# Redesigning a nanobody against a phage-type tail assembly chaperone, round by round

Target, a tail assembly chaperone from the Telluria group (possibly one domain of it): MIKITPNPTYSTPVTVELPGDNGRVEKVVFTAVFRRLTISEIEDIHKRLAGPTVDADGTADTTVATLNDDELVRDVMVGWKDVQGDDGQQLEFNDANLTALLQIFPVRPTLVRKFFETISNARAKN

Starting binder, a nanobody (VHH): QVQLVESGGGLVQAGGSLRLSCAASGSDFGFYYMGWYRQAPGKQRELVAAILLDWPILYADSVKGRFTLSRDNAKNTVYLQMNSLKPEDTAVYYCNVKDGDSYWGQGTQVTVSS

Structure prediction before any mutation:
Amino acid sequence: MIKITPNPTYSTPVTVELPGDNGRVEKVVFTAVFRRLTISEIEDIHKRLAGPTVDADGTADTTVATLNDDELVRDVMVGWKDVQGDDGQQLEFNDANLTALLQIFPVRPTLVRKFFETISNARAKN
Amino acid sequence: QVQLVESGGGLVQAGGSLRLSCAASGSDFGFYYMGWYRQAPGKQRELVAAILLDWPILYADSVKGRFTLSRDNAKNTVYLQMNSLKPEDTAVYYCNVKDGDSYWGQGTQVTVSS
């Protein structure tokens, strides 16, 4: 059974591979909560990632806003779980704390790749 | 460790055809975005064609019907078939791929003589 109005969000685990001591990799996991996008929203993301186009008369189309990976994450991510603050407690999801999380390399590229995995046919990857 | 190998540029007369290829390697997750851009001297870089996942290919209006983007997922290679070339298509063409980071090729010159 499919609902015409599905759940507006979904959660997925995100594994981040941090550099560790002695050249080792430290794997850490948190849960990201993403907005469930419509086809139209995904098409808009595509145009914005591609950037402005030029009209047939050679005029740049400035009505298409650009999109970098930071803006993409802020647009699609609406929550998290298992992100710990300095006090050992769960860190609140807000813009300032998201900015801090995204400064930890390679959190942002990991999030972007995971997001696109959730909206693609990931099982067709062999 | 991502590597891009672009090929297929050159000099061609108006009305002719060229096929560009961009082979990408070194990504653990694969590339969710692959596309071609071009830049003529004194102009800003502009989109030519791009593919995001399995969604419909996005083309610049100036190339629709003449250029065709295709992808070989087994080889992580994207092709740009350029037909009915015009002098206005003269530019350096750049491959761009994304896997969470964005990577650009070195560029390949396409020159269309009248």
């Amino acid at each position: 059974m499919i609902k015409i109005t599905p759940n507006p969000t979904y959660s997925t685990p995100v594994t981040v591979e941090l550099p560790g001591d002695n050249g080792r990799v430290e794997k850490v996991v948190f849960t990201a909560v993403f907005r469930r996008l419509t086809i139209s929203e995904i098409e808009d993301i595509h145009k914005r990632l591609a950037g402005p186009t030029v009209d047939a008369d050679g005029t740049a189309d400035t009505t298409v806003a650009t999109l970098n990976d930071d803006e993409l994450v802020r647009d699609v991510m609406v929550g998290w779980k298992d992100v710990q603050g300095d006090d050992g407690q769960q860190l609140e999801f807000n813009d300032a704390n998201l900015t801090a999380l995204l400064q930890i390399f390679p959190v942002r590229p990991t999030l972007v790749r995971k997001f696109f995995e959730t909206i693609s046919n990931a099982r067709a990857k062999n | 460790q991502v590597q891009l190998v672009e090929s297929g540029g050159g000099l061609v007369q108006a009305g002719g055809s060229l096929r560009l290829s961009c082979a990408a390697s070194g990504s653990d997750f694969g590339f969710y975005y692959m596309g071609w851009y071009r830049q003529a001297p004194g102009k800003q870089r502009e989109l030519v064609a791009a593919i995001l996942l399995d969604w419909p290919i996005l083309y610049a209006d100036s190339v629709k019907g003449r250029f065709t983007l295709s992808r070989d997922n087994a080889k992580n290679t994207v092709y740009l078939q350029m037909n009915s070339l015009k002098p206005e298509d003269t530019a350096v063409y750049y491959c761009n791929v994304k896997d969470g980071d964005s990577y650009w090729g070195q560029g390949t010159q396409v020159t269309v003589s009248s």

Numbering runs sequentially along each chain, so nanobody numbers won't match the usual antibody schemes. The structures and binding outcomes here all come from computer models; nothing was measured in the lab.

The modelled site is mostly helical. Target residues I39, I42, E43, H46, K47, L49 and A50 form one stretch, V112, R113, F116, I119 and S120 another, with loop residues P52, T53 and V54 at the edge. It mixes greasy patches with charged side chains. The binder covers it with all three CDRs plus framework residues Y37, E46 and L47. Y37's side chain hydrogen-bonds to the backbone of target A50.

Each round mutated the current lead, which was replaced only when a variant was predicted to bind better.

## 1. W55V

W55 is in CDR2, where its large ring system rested on target I42. The mutation put a much smaller aliphatic side chain there.

Carrying W55V, the binder was predicted to form a stronger interaction with the target than the starting design did, so V55 went into the current lead. V55 touched both I42 and E43, and binder D101 gained a salt bridge with target R113. My inference is that a compact side chain fits this spot better than a bulky one.

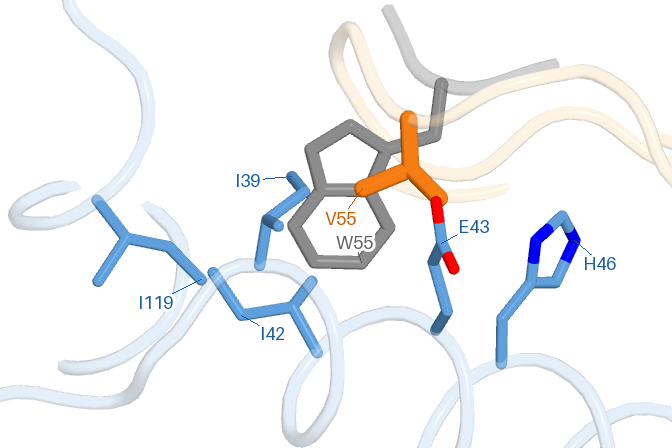
Close-up of W55V, with the old side chain in gray, the new one in orange and target residues I39, I42, E43, H46 and I119 in blue. Each close-up shows one of several predicted models, with close polar atoms joined by dashes; the text follows the consensus of the predictions, so the two can differ.

## 2. V55M

The same position again: V55 touched target I42 and E43, and methionine is longer and more flexible, but still greasy.

I'd call V55M neutral for binding the target, going by the prediction, so V55 stayed. M55 touched the same two residues, which probably explains the tie.

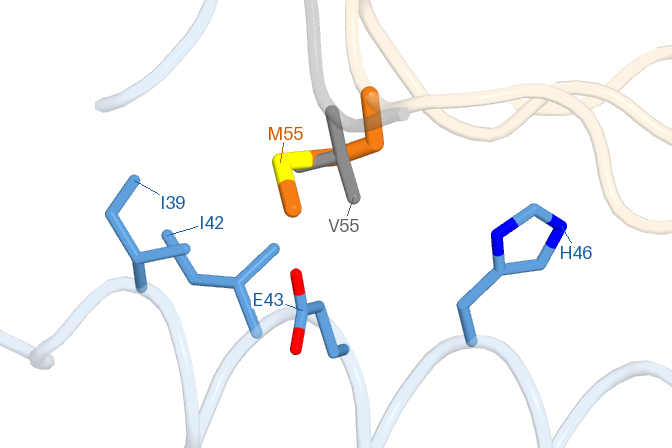
Close-up of V55M with target residues I39, I42, E43 and H46.

## 3. L53F and V55Y

Two CDR2 mutations came together. In the current lead, L53 sat against target I119 and S120, and V55 against I42 and E43.

Looking at L53F with V55Y, the predicted binding verdict was unfavorable. F53 reached F116, E117 and S120, while Y55 touched I42 and I119 and its side chain hydrogen-bonded to the backbone of I119. The binder shifted, though, and the D101 salt bridge to R113 was lost. Two added rings may have been too bulky, but the pair can't be separated here.

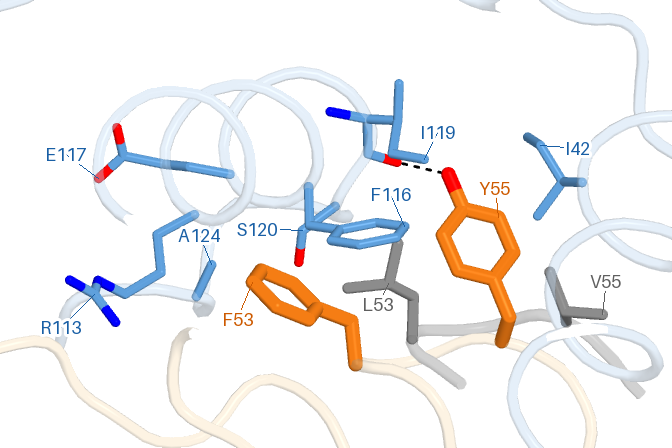
Close-up of L53F and V55Y with target residues I42, R113, F116, E117, I119, S120 and A124.

## 4. G100S

G100, in CDR3, has no side chain and made only slight contact with target D69, P109 and R113.

If this binder was edited by G100S, it was predicted to bind the target less strongly. S100 rested on P109, but the D99 backbone hydrogen bond and the D101 salt bridge, both to R113, disappeared. Even a small side chain may disturb this tight part of the loop.

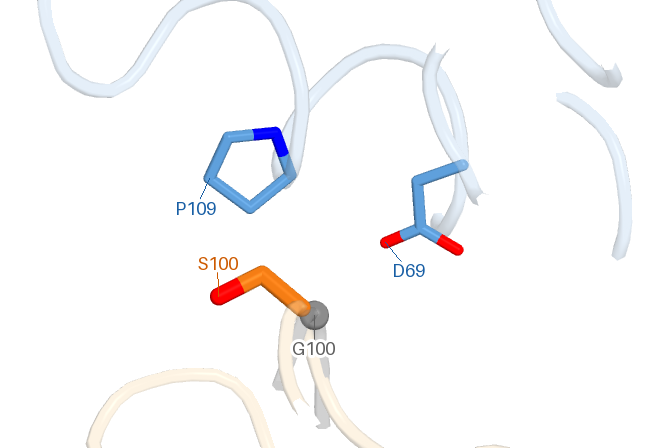
Close-up of G100S with target residues D69 and P109, the old binder laid onto the new pose.

## 5. Y33L

Y33 is in CDR1, and its ring lay against target H46.

The Y33L variant was predicted to be a weaker binder than the current lead. L33 contacted L49 instead of H46. Leucine is greasy but has no aromatic ring, which may be what H46 missed.

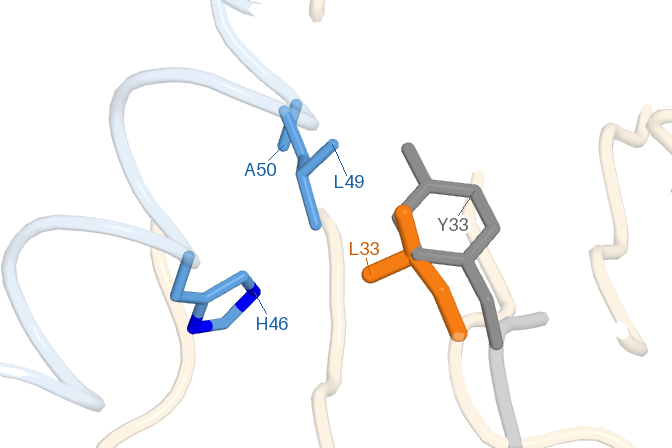
Close-up of Y33L with target residues H46, L49 and A50.

## 6. A50P

Binder A50 (not the target's A50) is in CDR2, where its backbone hydrogen-bonded to target H46.

Carrying A50P, the binder was predicted to form a weaker interaction with the target than the current lead. P50 had no lasting target contact, the H46 hydrogen bond was gone, and the binder shifted. Proline stiffens the backbone, so it may have forced the loop out of shape.

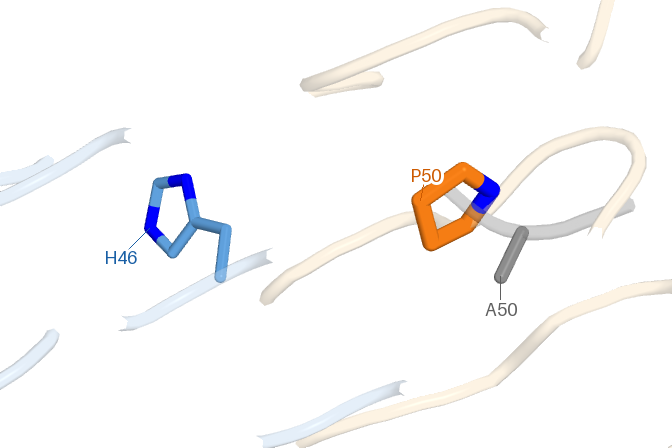
Close-up of A50P with target residue H46.

## 7. F29H and L52S

F29, in CDR1, lay on target R113. L52, in CDR2, sat against H46 and F116.

I'd call F29H with L52S a loser for binding the target, as predicted. H29 still touched R113, but S52 kept only H46, and the D99 backbone hydrogen bond to R113 was lost. Serine is small and polar, a likely poor match for F116, though F29H may share the blame.

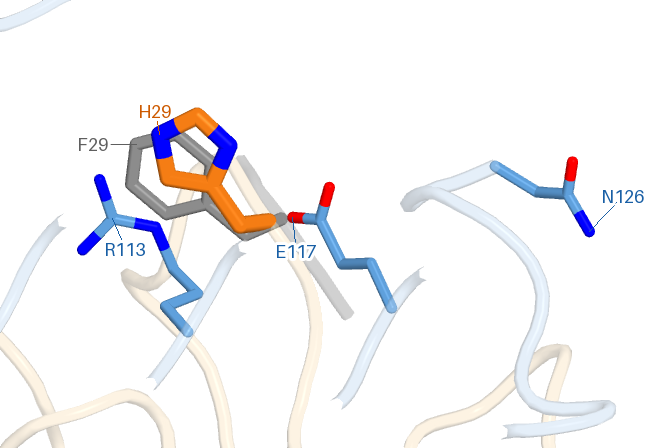
Close-up of F29H with target residues R113, E117 and N126.

## 8. Y32I and L58D

Y32, in CDR1, rested on target V112 and F116. L58, in CDR2, lay along H46 and K47.

Looking at Y32I with L58D, the predicted binding verdict was strongly unfavorable. The model couldn't place the variant reliably, so there are no new contacts to interpret. Losing a ring at 32 and a greasy side chain at 58 are both plausible causes.

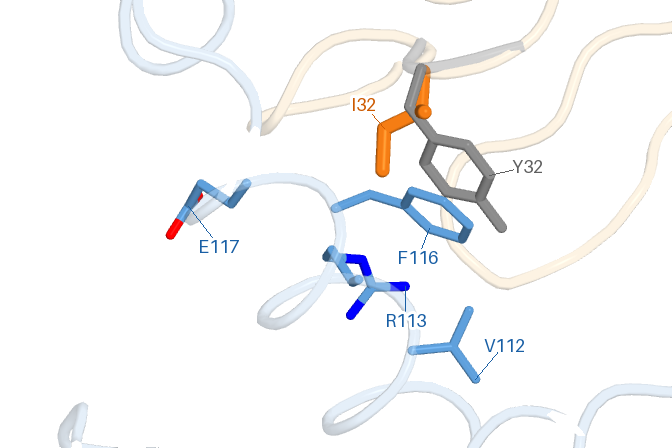
Close-up of Y32I with target residues V112, R113, F116 and E117, the variant laid onto the earlier design's pose.

## 9. F29Y and D99N

F29 still lay on target R113, and the backbone of D99, in CDR3, hydrogen-bonded to the same residue.

If this binder was edited by F29Y and D99N, it was predicted to bind the target more strongly, so both joined the current lead. Y29 and N99 kept their predecessors' contacts, and the L52 backbone gained a hydrogen bond to H46. The D101 salt bridge to R113 was lost, so that can't be the source of the gain. The contacts don't show which mutation helped.

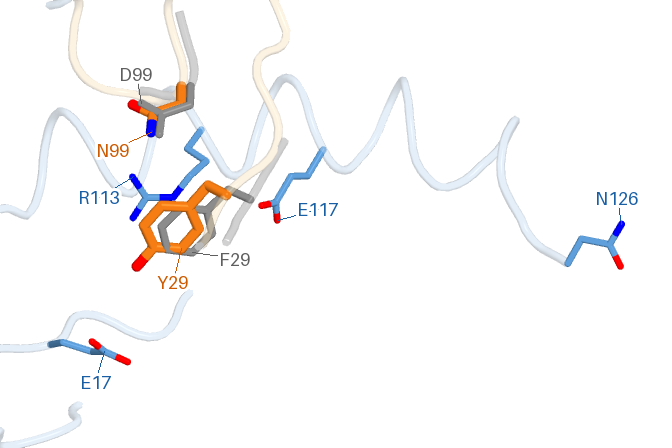
Close-up of F29Y and D99N with target residues E17, R113, E117 and N126.

## 10. Y32L

Y32 was tested alone, still resting on target V112 and F116.

The Y32L variant was predicted to be a far weaker binder than the current lead. L32 kept F116 but lost V112, and the binder shifted. Leucine is greasy too, so the missing piece is probably the aromatic ring.

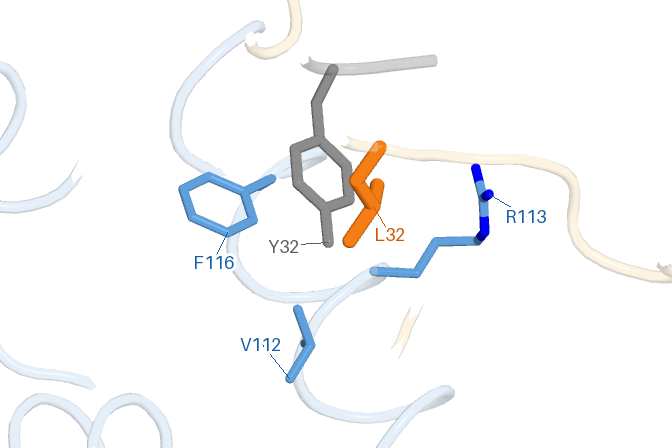
Close-up of Y32L with target residues V112, R113 and F116.

## 11. V55W and L58R

V55 sat against target I42 and E43, and L58 against H46 and K47.

Carrying V55W and L58R, the binder was predicted to form a weaker interaction with the target than the current lead. W55 touched I39 and I42. R58 stayed on H46 and K47, but the backbone hydrogen bonds from A50 and L52 to H46 were lost. Placing arginine's positive charge near that of K47 probably didn't help, though W55 may also have contributed.

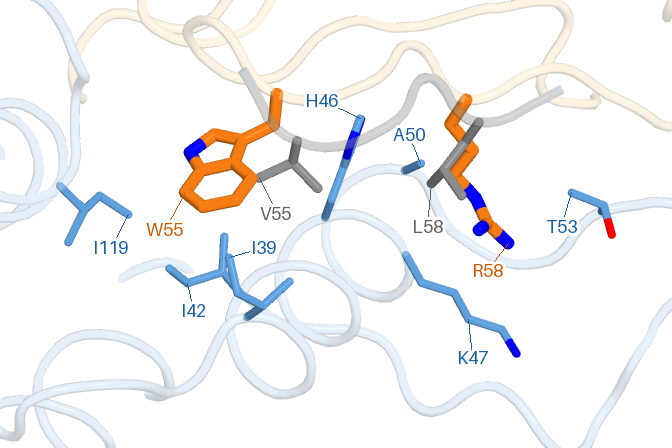
Close-up of V55W and L58R with target residues I39, I42, H46, K47, A50, T53 and I119.

## 12. Y32A

Y32 again, this time cut back to a single methyl group.

I'd call Y32A a clear loser for binding the target, by a large predicted margin. A32 touched F116 but not V112, the binder shifted, and Y29 and N99 both let go of R113. Alanine is probably too small to fill the space the ring occupied.

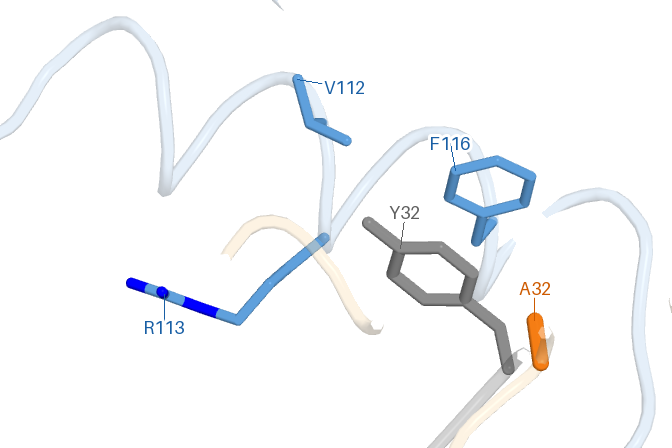
Close-up of Y32A with target residues V112, R113 and F116.

## 13. Y29W and G100R

Y29 lay on target R113, and G100 was the lightly touching CDR3 glycine.

Looking at Y29W with G100R, the predicted binding verdict was strongly unfavorable. W29 still covered R113, but R100 found no lasting partner, and the N99 backbone hydrogen bond to R113 was lost. A bulky positive charge near R113 is a likely problem, though the pair leaves W29's share open.

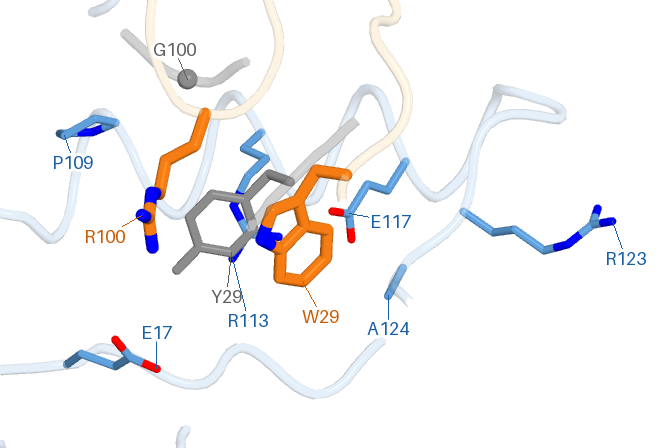
Close-up of Y29W and G100R with target residues E17, P109, R113, E117, R123 and A124.

## 14. P56W

P56, in CDR2, rested on target E43.

If this binder was edited by P56W, it was predicted to bind the target less strongly. W56 itself gained contacts, touching I42 and E43 and making a backbone hydrogen bond to H46. But A50 and L52 lost theirs to H46, and V55 left I42. The large side chain probably crowded its neighbors.

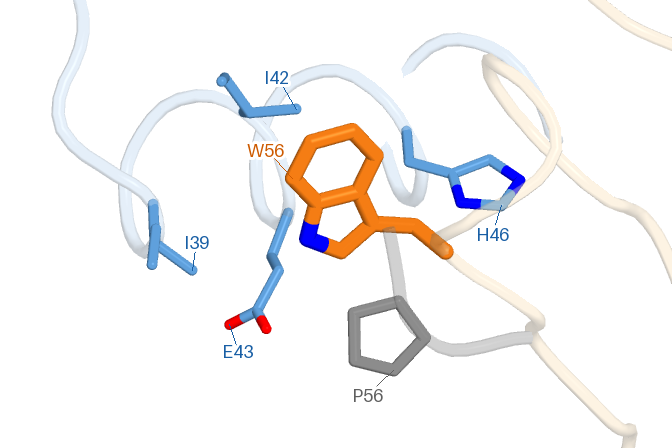
Close-up of P56W with target residues I39, I42, E43 and H46.

## 15. L53F

L53 was now mutated alone, from its place against target I119.

The L53F variant was predicted to be a weaker binder than the current lead. F53 touched F116, I119 and S120, more than leucine had, while the L52 backbone hydrogen bond to H46 was lost. That loss may be part of the answer, but the contacts don't fully explain the result.

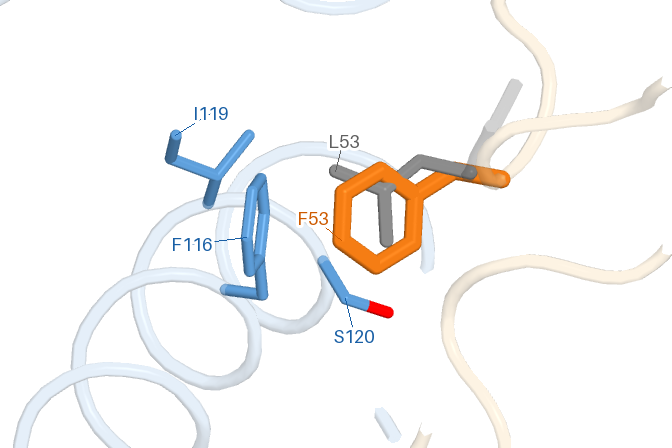
Close-up of L53F with target residues F116, I119 and S120.

## 16. P56K

P56 still rested on target E43, whose negative charge might seem to invite a lysine.

Carrying P56K, the binder was predicted to form a far weaker interaction with the target than the current lead. K56 lay on H46 instead of E43, the binder shifted, and the A50 backbone hydrogen bond to H46 was lost. The hoped-for charge pairing never appeared in the model.

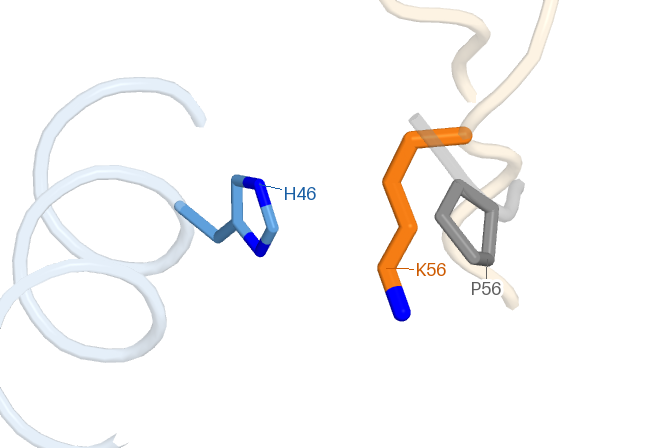
Close-up of P56K with target residue H46, the old binder laid onto the new pose.

## 17. L52K

L52 sat against target H46 and F116, with its backbone hydrogen-bonded to H46.

I'd call L52K a severe loser for binding the target, as predicted. The model gave no trustworthy placement, so no new contacts can be read. A positive charge is probably a poor replacement for a greasy side chain beside F116.

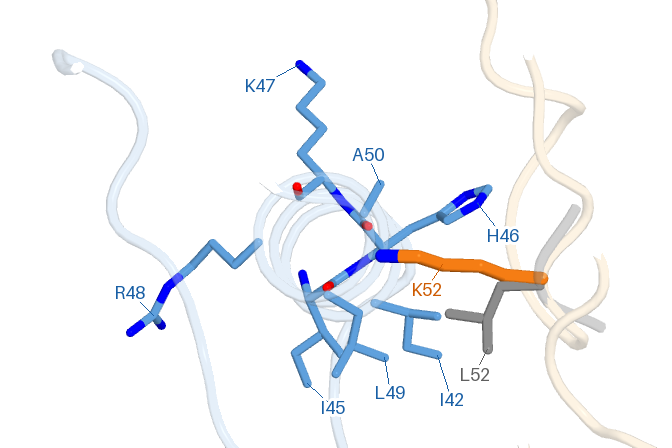
Close-up of L52K with target residues I42, I45, H46, K47, R48, L49 and A50, the variant laid onto the earlier design's pose.

## 18. Y29S and A50P

Y29 lay on target R113, and the backbone of binder A50 hydrogen-bonded to H46.

Looking at Y29S with A50P, the predicted binding verdict was strongly unfavorable. Again the placement was too uncertain to read. A50P had already done worse alone in an earlier lead, and serine also removes the ring at 29, so both may contribute.

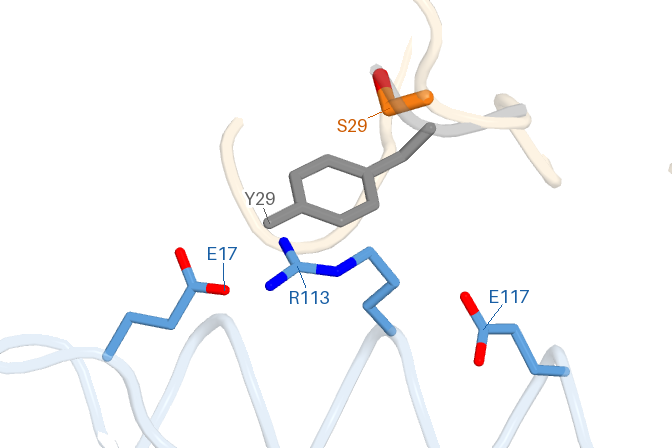
Close-up of Y29S with target residues E17, R113 and E117, the variant laid onto the earlier design's pose.

## The final design

The best design overall was the lead from round 9, carrying W55V, F29Y and D99N. It was predicted to bind far more strongly than the starting nanobody, with moderate confidence in the modelled interface.

Final binder: QVQLVESGGGLVQAGGSLRLSCAASGSDYGFYYMGWYRQAPGKQRELVAAILLDVPILYADSVKGRFTLSRDNAKNTVYLQMNSLKPEDTAVYYCNVKNGDSYWGQGTQVTVSS

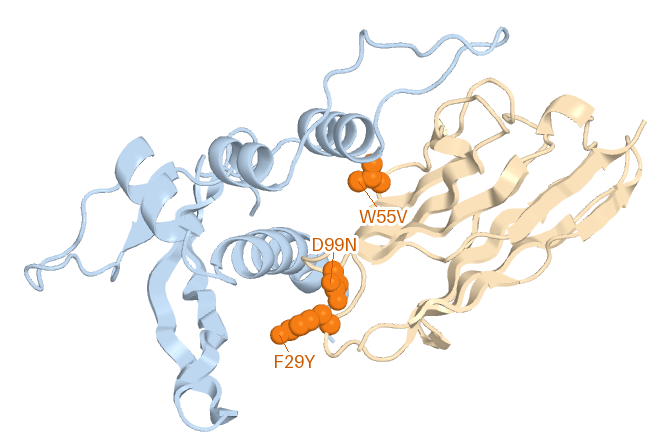
The whole final complex, target in pale blue and binder in pale orange, with the side chains that differ from the start as orange spheres.

## What this target wants from a binder

The predictions favor an aromatic anchor at 32: tyrosine rests on target V112 and F116, and leucine and alanine were each far worse. Tyrosine also looks best at 33, against H46, though only leucine was tried.

In CDR2, keep leucine at 52, beside H46 and F116, and avoid lysine. Keep leucine at 53 too, since phenylalanine did worse despite touching more. At 55, facing I42 and E43, use a modest aliphatic side chain: valine beat tryptophan, and methionine tied with valine. Alanine at 50 and proline at 56 seem to help the loop hold its shape. Leucine at 58 is a sensible default near K47, but aspartate and arginine were only tested alongside other mutations.

Tyrosine at 29 and asparagine at 99 came in together, so their separate value is unknown. Both contact R113, N99 through its backbone. Leave G100 bare, as serine alone did worse.

Overall, the predictions favor avoiding added charge in CDR2 and added bulk where the loops sit close, and they warn that a new contact is no gain if it costs the neighbors theirs.